# Side-chain swaps in a nanobody against a helix-hairpin-helix protein

The target is a Chloroflexota protein containing a class 1 helix-hairpin-helix DNA-binding motif, and the sequence may cover just one domain.

Target sequence: MDAILSNVGIESSADLSYIGIYIPEEGEEQSPQKIDINRAESWLFEALPGIGETRARAIVDYRSENGQFKRIEDLLQVKGIGQGTFDEIKDYITVSDSKTF

Starting nanobody: EVQLLESGGGLVQPGGSLRLSCAASGRTDLIQLMAWFRQAPGKERELVSEIKRDGVIKYADSVKGRFTISRDNSKNTLYLQMNSLKPEDTAVYYCNAVALGNRLVTAYWGQGTLVTVSS

Computed backbone of the complex, before any changes:
């Protein structure tokens, strides 16, 4: 783990819930991954196309109220997320138990 | 890919001002948002302000009206103008960038710059 990751309070493989994405191993740059919709906080969802503060909060609130998403398509149940928005973001997201990597 | 370098932290009295800078280099064309986070001793990291590629800006309630986020695209540099500083603003401030490309997401973090507000 380089000093930058230590400064952000993230240790290698120790706390993935903090940012909702995989933490690189020691000596490795942060690797591209998918956003885990069961772990990401609202600020990270706002990086996705069409997802502003309202939609990002709606995802987090839905998850808190209804339990973890089982499939990425379950986002369609979230208020404000329709098929068009889902189609724009589906390639950037995953669920915790996915084996599609 | 993307490197972020913060500067501008320091010691300041309550009511004072500081301007933080975050110079971004590398593949900055894929960045979708940039943000400032802060972490006070013994506390979790919290979002201070963010600016999306399309220009939409968000502030934490605790800093609205006092802090201003801005971006200079010619220098690939993110700024945080912090005015009317209070002791509770004391923290390490981190620059963050989130890039989307080729169906994957990457979050980049700077090393942090310390801001101390003390009377």
């Amino acid at each position: 783990m380089d000093a930058i990751l230590s400064n952000v309070g993230i240790e290698s493989s120790a706390d993935l819930s903090y940012i909702g994405i995989y933490i690189p191993e020691e000596g490795e740059e942060q690797s591209p991954q998918k956003i885990d919709i069961n772990r990401a906080e609202s600020w990270l969802f706002e990086a996705l196309p069409g997802i502003g503060e309202t939609r990002a909060r709606a995802i987090v609130d839905y998850r808190s109220e209804n339990g973890q998403f089982k499939r990425i398509e379950d986002l369609l149940q979230v208020k404000g997320i329709g098929q068009g928005t889902f189609d724009e973001i589906k390639d950037y997201i995953t669920v915790s138990d996915s084996k599609t990597f | 890919e993307v490197q972020l370098l913060e500067s501008g932290g320091g010691l300041v009295q309550p009511g004072g001002s500081l301007r933080l800078s975050c110079a971004a280099s590398g593949r900055t064309d894929l960045i979708q948002l940039m943000a400032w986070f802060r972490q006070a001793p013994g506390k979790e990291r919290e979002l201070v302000s963010e600016i999306k590629r399309d220009g939409v800006i968000k502030y934490a309630d605790s800093v609205k009206g006092r802090f201003t986020i801005s971006r200079d695209n010619s220098k690939n540099t993110l700024y945080l103008q912090m005015n009317s500083l209070k002791p509770e603003d004391t923290a390490v401030y981190y620059c963050n960038a989130v890039a989307l490309g080729n169906r994957l997401v990457t979050a980049y973090w700077g090393q942090g710059t310390l801001v101390t507000v003390s009377s």

The site includes the target's helical residues Trp43, Glu46, Ala47, Asp91 and Tyr92, and a loop running from Pro32 to Ile35. All structures and binding outcomes here are computed predictions, not measurements.

Numbering is sequential along each chain, with no antibody scheme applied. Each candidate is made from, and compared with, the best design so far, called the template.

## E50H

The binder's Glu50, in CDR2, sits near the target's Glu46. What does histidine do here?

Result: The swap is expected to help and enters the template. His50 rests against Glu46, and the gain probably comes from removing repulsion between negative charges.

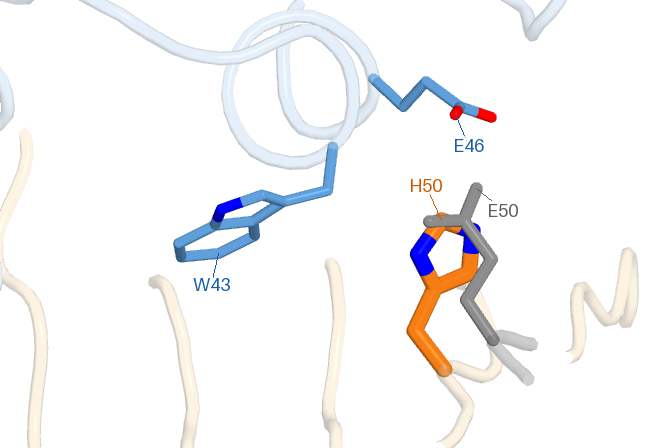
E50H beside target Trp43 and Glu46, with the old side chain gray, the new one orange and target residues blue. Throughout, dashed lines are the polar contacts of just the one model drawn; only those that persist from model to model count as bonds in the text.

## L100W

In CDR3, Leu100 lies against the target's Pro49 and Tyr92. How does tryptophan compare?

Result: The candidate is far less likely to bind, by the model, and is dropped. No reliable pose emerges; the indole may be too bulky for this spot.

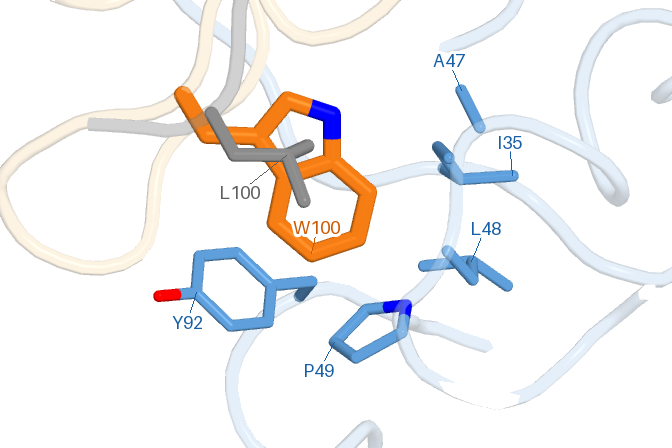
L100W near target Pro49 and Tyr92.

## L100Q/T106E

Leu100 contacts the target's Pro49 and Tyr92, while Thr106, also in CDR3, grazes its Ser31 and Pro32. What follows from glutamine and glutamate?

Result: The pair comes out far behind in the prediction, with no dependable pose, and is discarded. Lost hydrophobic contact or added charge could be responsible.

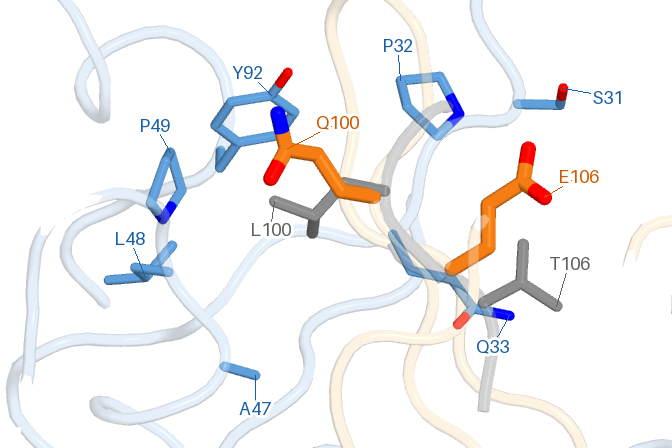
L100Q/T106E with target Ser31, Pro32, Pro49 and Tyr92.

## I57T/L104F

Ile57 in CDR2 has no lasting target contact, and Leu104 in CDR3 leans on the target's Pro32 and Gln33. How do threonine and phenylalanine fare?

Result: This candidate comes out ahead in the prediction and becomes the template. Thr57 still lacks a steady partner, and Phe104 meets Pro32. The pose shifts, bringing binder Gln32 onto target Ala47 and binder His50 onto target Trp43, while binder Arg103 loses a backbone hydrogen bond to target Lys34. Aromatic rings often suit proline, but neither swap can be credited alone.

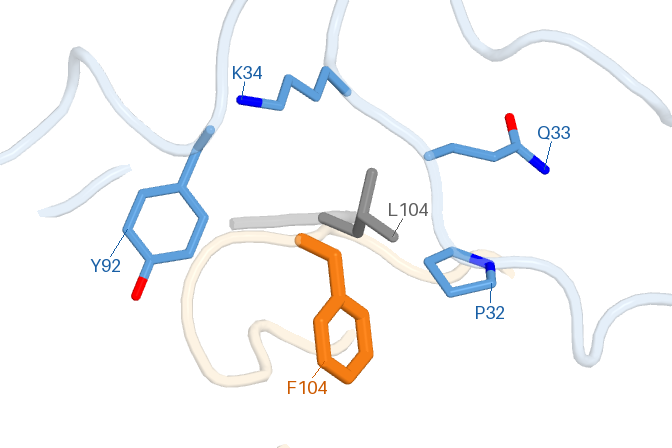
L104F near target Pro32 and Gln33.

## K52Y

Lys52 in CDR2 touches the target's Glu46 and hydrogen-bonds to its Ile51 backbone. What does tyrosine change?

Result: It is expected to hurt, so lysine stays. Tyr52 hydrogen-bonds to target Glu46 and the Trp43 backbone, but the binder moves and its Val98 leaves target Trp43 and Ala47. The new bonds apparently do not repay the lost packing.

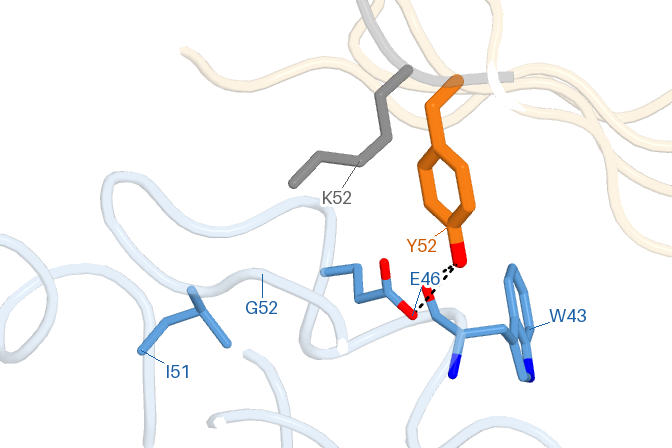
K52Y among target Trp43, Glu46 and Ile51.

## A107L

Ala107 in CDR3 only brushes the target's Ile21. What happens with leucine?

Result: Binding is more likely, by the model, and Leu107 joins the template. In an adjusted pose it reaches target Ile19, plausibly covering hydrophobic surface that alanine is too short to use.

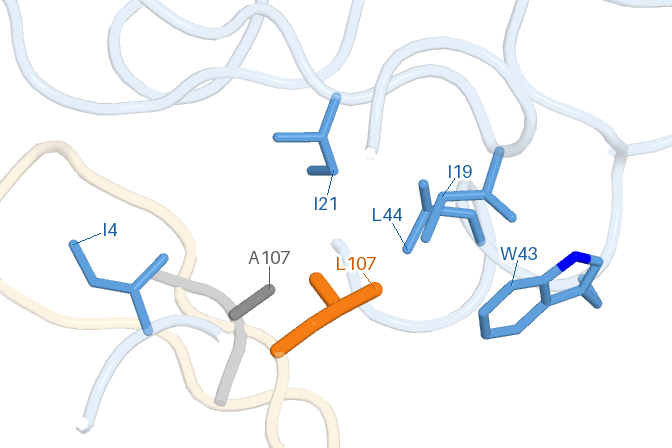
A107L near target Ile19 and Ile21.

## L33G/F104P

Leu33 in CDR1 covers the target's Trp43, Glu46 and Ala47, and Phe104 meets its Pro32. What do glycine and proline do?

Result: Together they are expected to hurt badly and are rejected. The pose is uncertain. Glycine removes a hydrophobic side chain and proline constrains the loop, so either could be the cause.

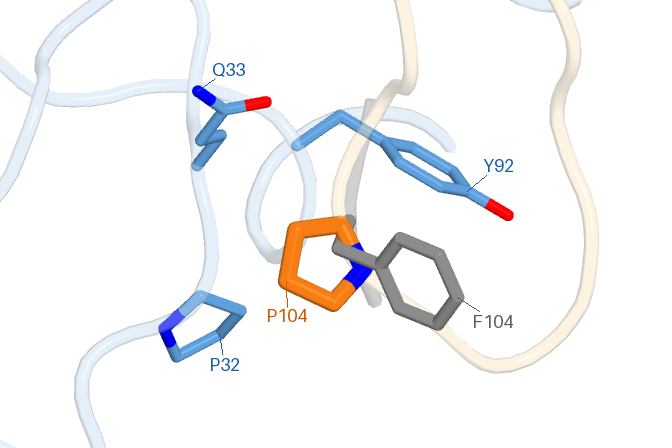
F104P, laid onto the earlier design's pose, near target Pro32 and Gln33.

## Q32L

The binder's Gln32, in CDR1, rests on the target's Ala47. How does leucine compare?

Result: It falls far behind in the prediction, and glutamine remains. Leu32 hardly reaches Ala47, and in the altered pose binder Val105 loses target Ile21. Contacts form elsewhere, so the size of the drop is not well explained.

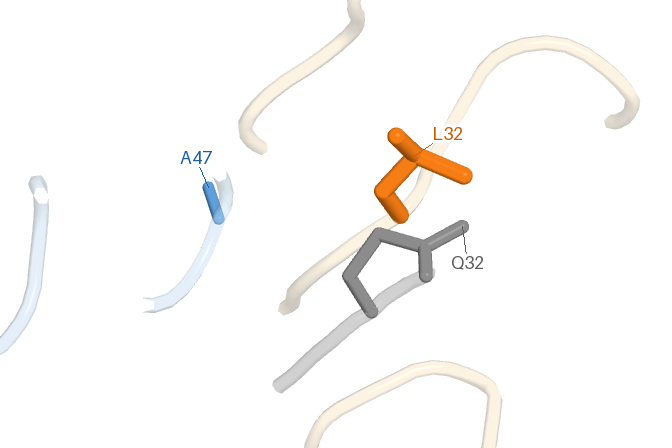
Q32L beside target Ala47.

## L107Y

Leu107 sits against the target's Ile19. What is the effect of tyrosine?

Result: The candidate is less likely to bind, by the model, so leucine stays. Tyr107 contacts target Ile21, Gln33 and Leu44 instead, but the pose moves and binder Leu33, Lys52 and Lys58 lose contacts at target Glu46 and Glu53. Accommodating the ring seems to unsettle the rest of the interface.

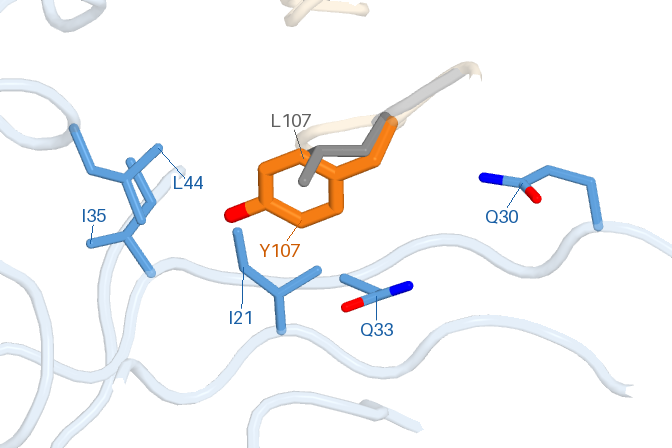
L107Y with target Ile21, Gln33 and Leu44, the old binder laid onto the new pose.

## F104Y

Phe104 lies on the target's Pro32. What does adding a hydroxyl do?

Result: The prediction is about level, and the template keeps phenylalanine. Tyr104 also lies on Pro32, suggesting that the shared ring does the work.

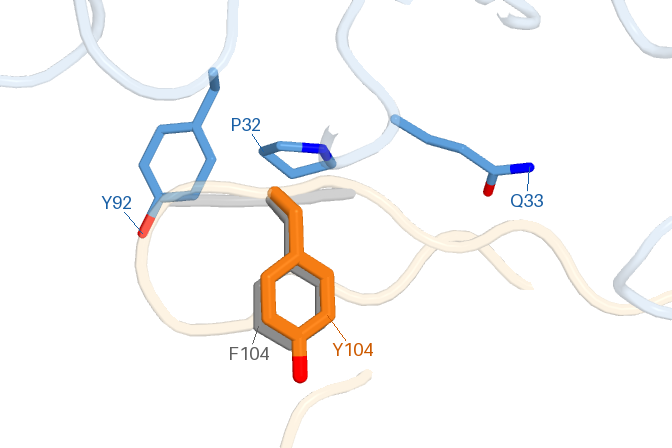
F104Y next to target Pro32.

## R103Y/V105N

In CDR3, Arg103 forms a salt bridge with the target's Asp91. Val105 nestles among the target's Ile21, Ile35 and Tyr92 and pairs backbones with its Gln33. How do tyrosine and asparagine fare?

Result: The pair is far less likely to bind, by the model, and is set aside. In a shifted pose, Tyr103 only skims target Pro32, while Asn105 adds hydrogen bonds but leaves both isoleucines. This candidate alone cannot show which loss matters.

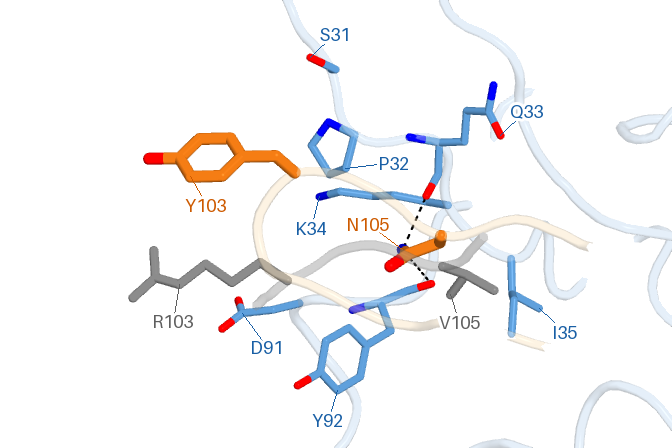
R103Y/V105N with target Pro32, Gln33, Ile35, Asp91 and Tyr92.

## R103S/T106V

Arg103 pairs with the target's Asp91, and Thr106 lightly touches its Ala3 and Gln33. What follows from serine and valine?

Result: Little change is expected, and the template stands. Ser103 makes a backbone hydrogen bond to target Lys34, and Val106 stays peripheral. The salt bridge may be dispensable, or its loss may be offset.

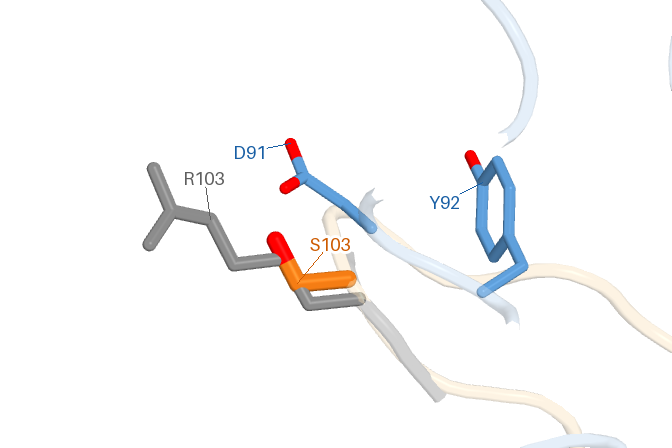
R103S near target Asp91 and Tyr92.

## H50Y

His50 now touches the target's Trp43. How does tyrosine compare?

Result: It comes out roughly even in the prediction, so histidine remains. Tyr50 keeps the Trp43 contact and hydrogen-bonds to target Glu46, while binder Lys58 slips off target Glu53. Both rings avoid a negative charge near Glu46, which may be the main requirement.

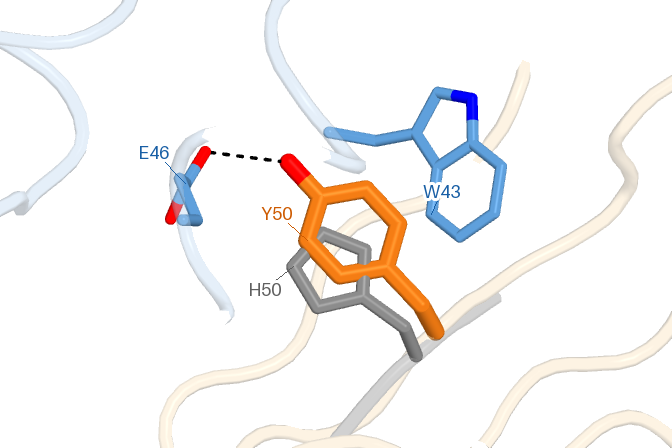
H50Y beside target Trp43 and Glu46.

## Q32D

The binder's Gln32 contacts the target's Ala47. What does aspartate do there?

Result: It is expected to hurt greatly and is not kept. Asp32 scarcely meets Ala47, and binder Leu33 and Lys52 lose contacts with target Glu46, Lys52 also releasing target Ile51. Nearby negative charge may contribute, but leucine's similar outcome suggests that glutamine's reach and neutral amide matter.

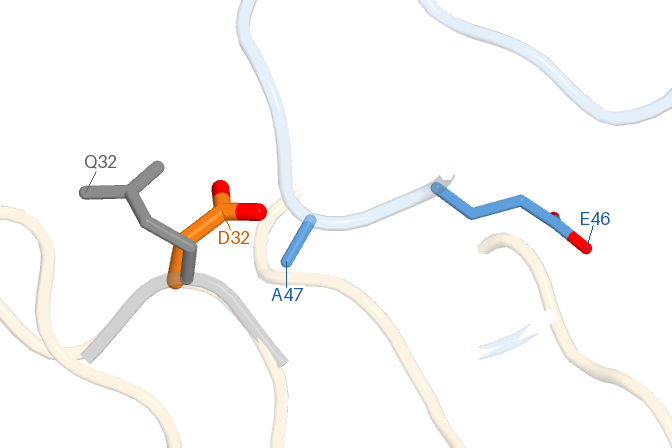
Q32D near target Glu46 and Ala47.

## R103A

Arg103 holds its salt bridge to the target's Asp91. What happens with alanine alone?

Result: The model finds binding about as likely as before, and arginine stays. Ala103 makes only glancing contacts, so the bridge appears to add little, perhaps because water solvates these charges comparably well.

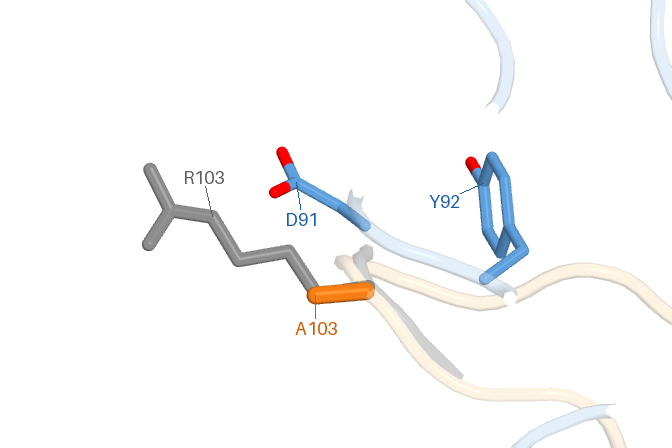
R103A with target Asp91 and Tyr92.

## V105N

Val105 contacts the target's Ile21, Ile35 and Tyr92, and the Gln33 backbone. How does asparagine fare by itself?

Result: It lands far behind in the prediction, and valine is retained. Asn105 preserves the backbone pairing and adds hydrogen bonds to the target's Gln33 and Tyr92 backbones, yet loses both isoleucines. A polar amide seems ill suited to this hydrophobic patch, and this swap could alone account for the R103Y/V105N outcome.

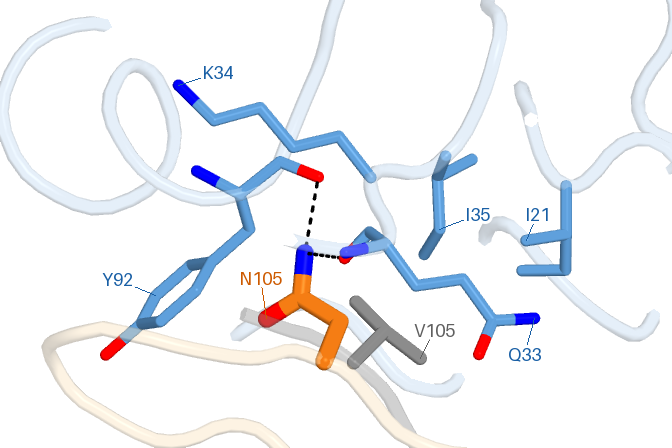
V105N among target Ile21, Gln33, Ile35 and Tyr92.

## G101I

The backbone of Gly101, in CDR3, hydrogen-bonds to the target's Tyr92. What does isoleucine change?

Result: The swap is expected to hurt and is dropped. Ile101 finds no lasting contact, the pose changes, and binder Leu107 leaves target Ile19. The loop may need a backbone shape that glycine adopts most easily.

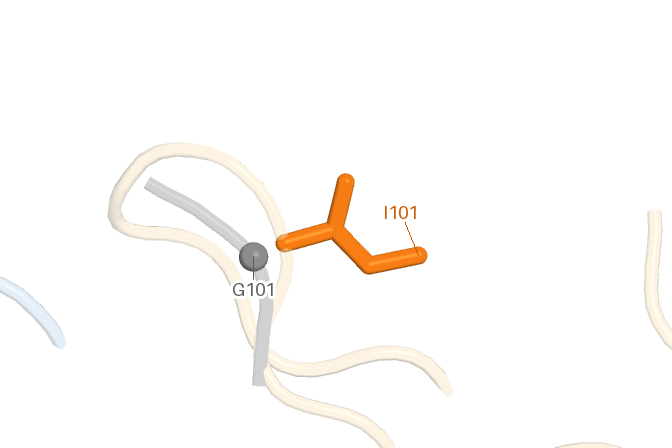
G101I, with the old binder laid onto the new pose and no target residues drawn.

## L100F/G101S

Leu100 touches the target's Pro49 and Tyr92, and Gly101 hydrogen-bonds to that same tyrosine. How do phenylalanine and serine compare?

Result: They come out behind in the prediction, leaving the template unchanged. Phe100 keeps Tyr92 but trades Pro49 for target Ala47 and Leu48, while Ser101 loses the hydrogen bond. Either extra bulk or lost glycine flexibility could explain it.

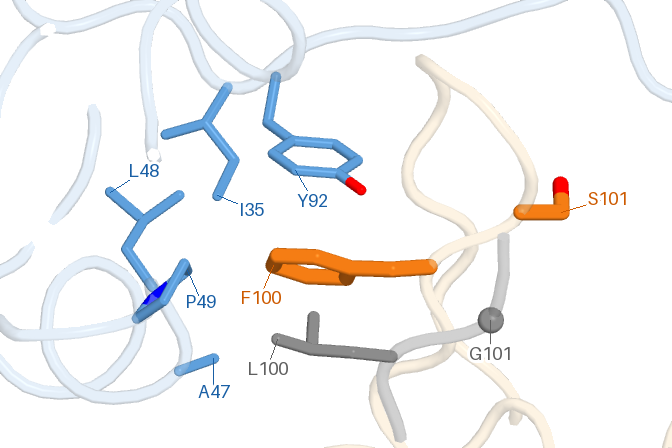
L100F/G101S with target Ala47, Leu48, Pro49 and Tyr92.

## The resulting design

The best design carries E50H/I57T/L104F/A107L. It comes out far ahead of the starting nanobody in the prediction, with a confidently modelled interface.

Final sequence: EVQLLESGGGLVQPGGSLRLSCAASGRTDLIQLMAWFRQAPGKERELVSHIKRDGVTKYADSVKGRFTISRDNSKNTLYLQMNSLKPEDTAVYYCNAVALGNRFVTLYWGQGTLVTVSS

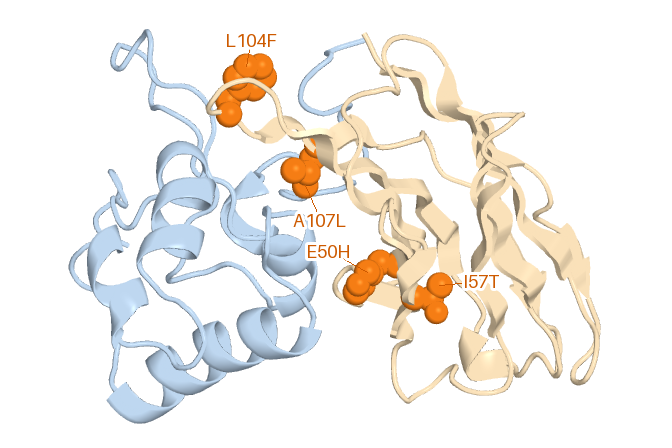
The final complex, with the target pale blue, the binder pale orange and side chains that differ from the start as orange spheres.

## What this target wants from a binder

The predictions favor well-fitted aliphatic side chains in CDR3: Val105 against the target's Ile21, Ile35 and Tyr92, Leu100 against its Pro49 and Tyr92, and Leu107 against its Ile19. Binder position 101 does best as glycine, and 104 accepts phenylalanine or tyrosine over target Pro32.

Around the target's Trp43, Glu46 and Ala47, they favor the binder's Gln32, Lys52, and histidine or tyrosine at 50. Binder Leu33, Phe37, Leu47 and Val98 also cover this helix, though none is tested alone. Position 103 tolerates small residues despite the lost salt bridge.

The predictions argue against acidic residues at binder positions 32 and 50, leucine at 32, large rings at 52, 100 or 107, and asparagine at 105, where extra hydrogen bonds do not appear to replace hydrophobic fit.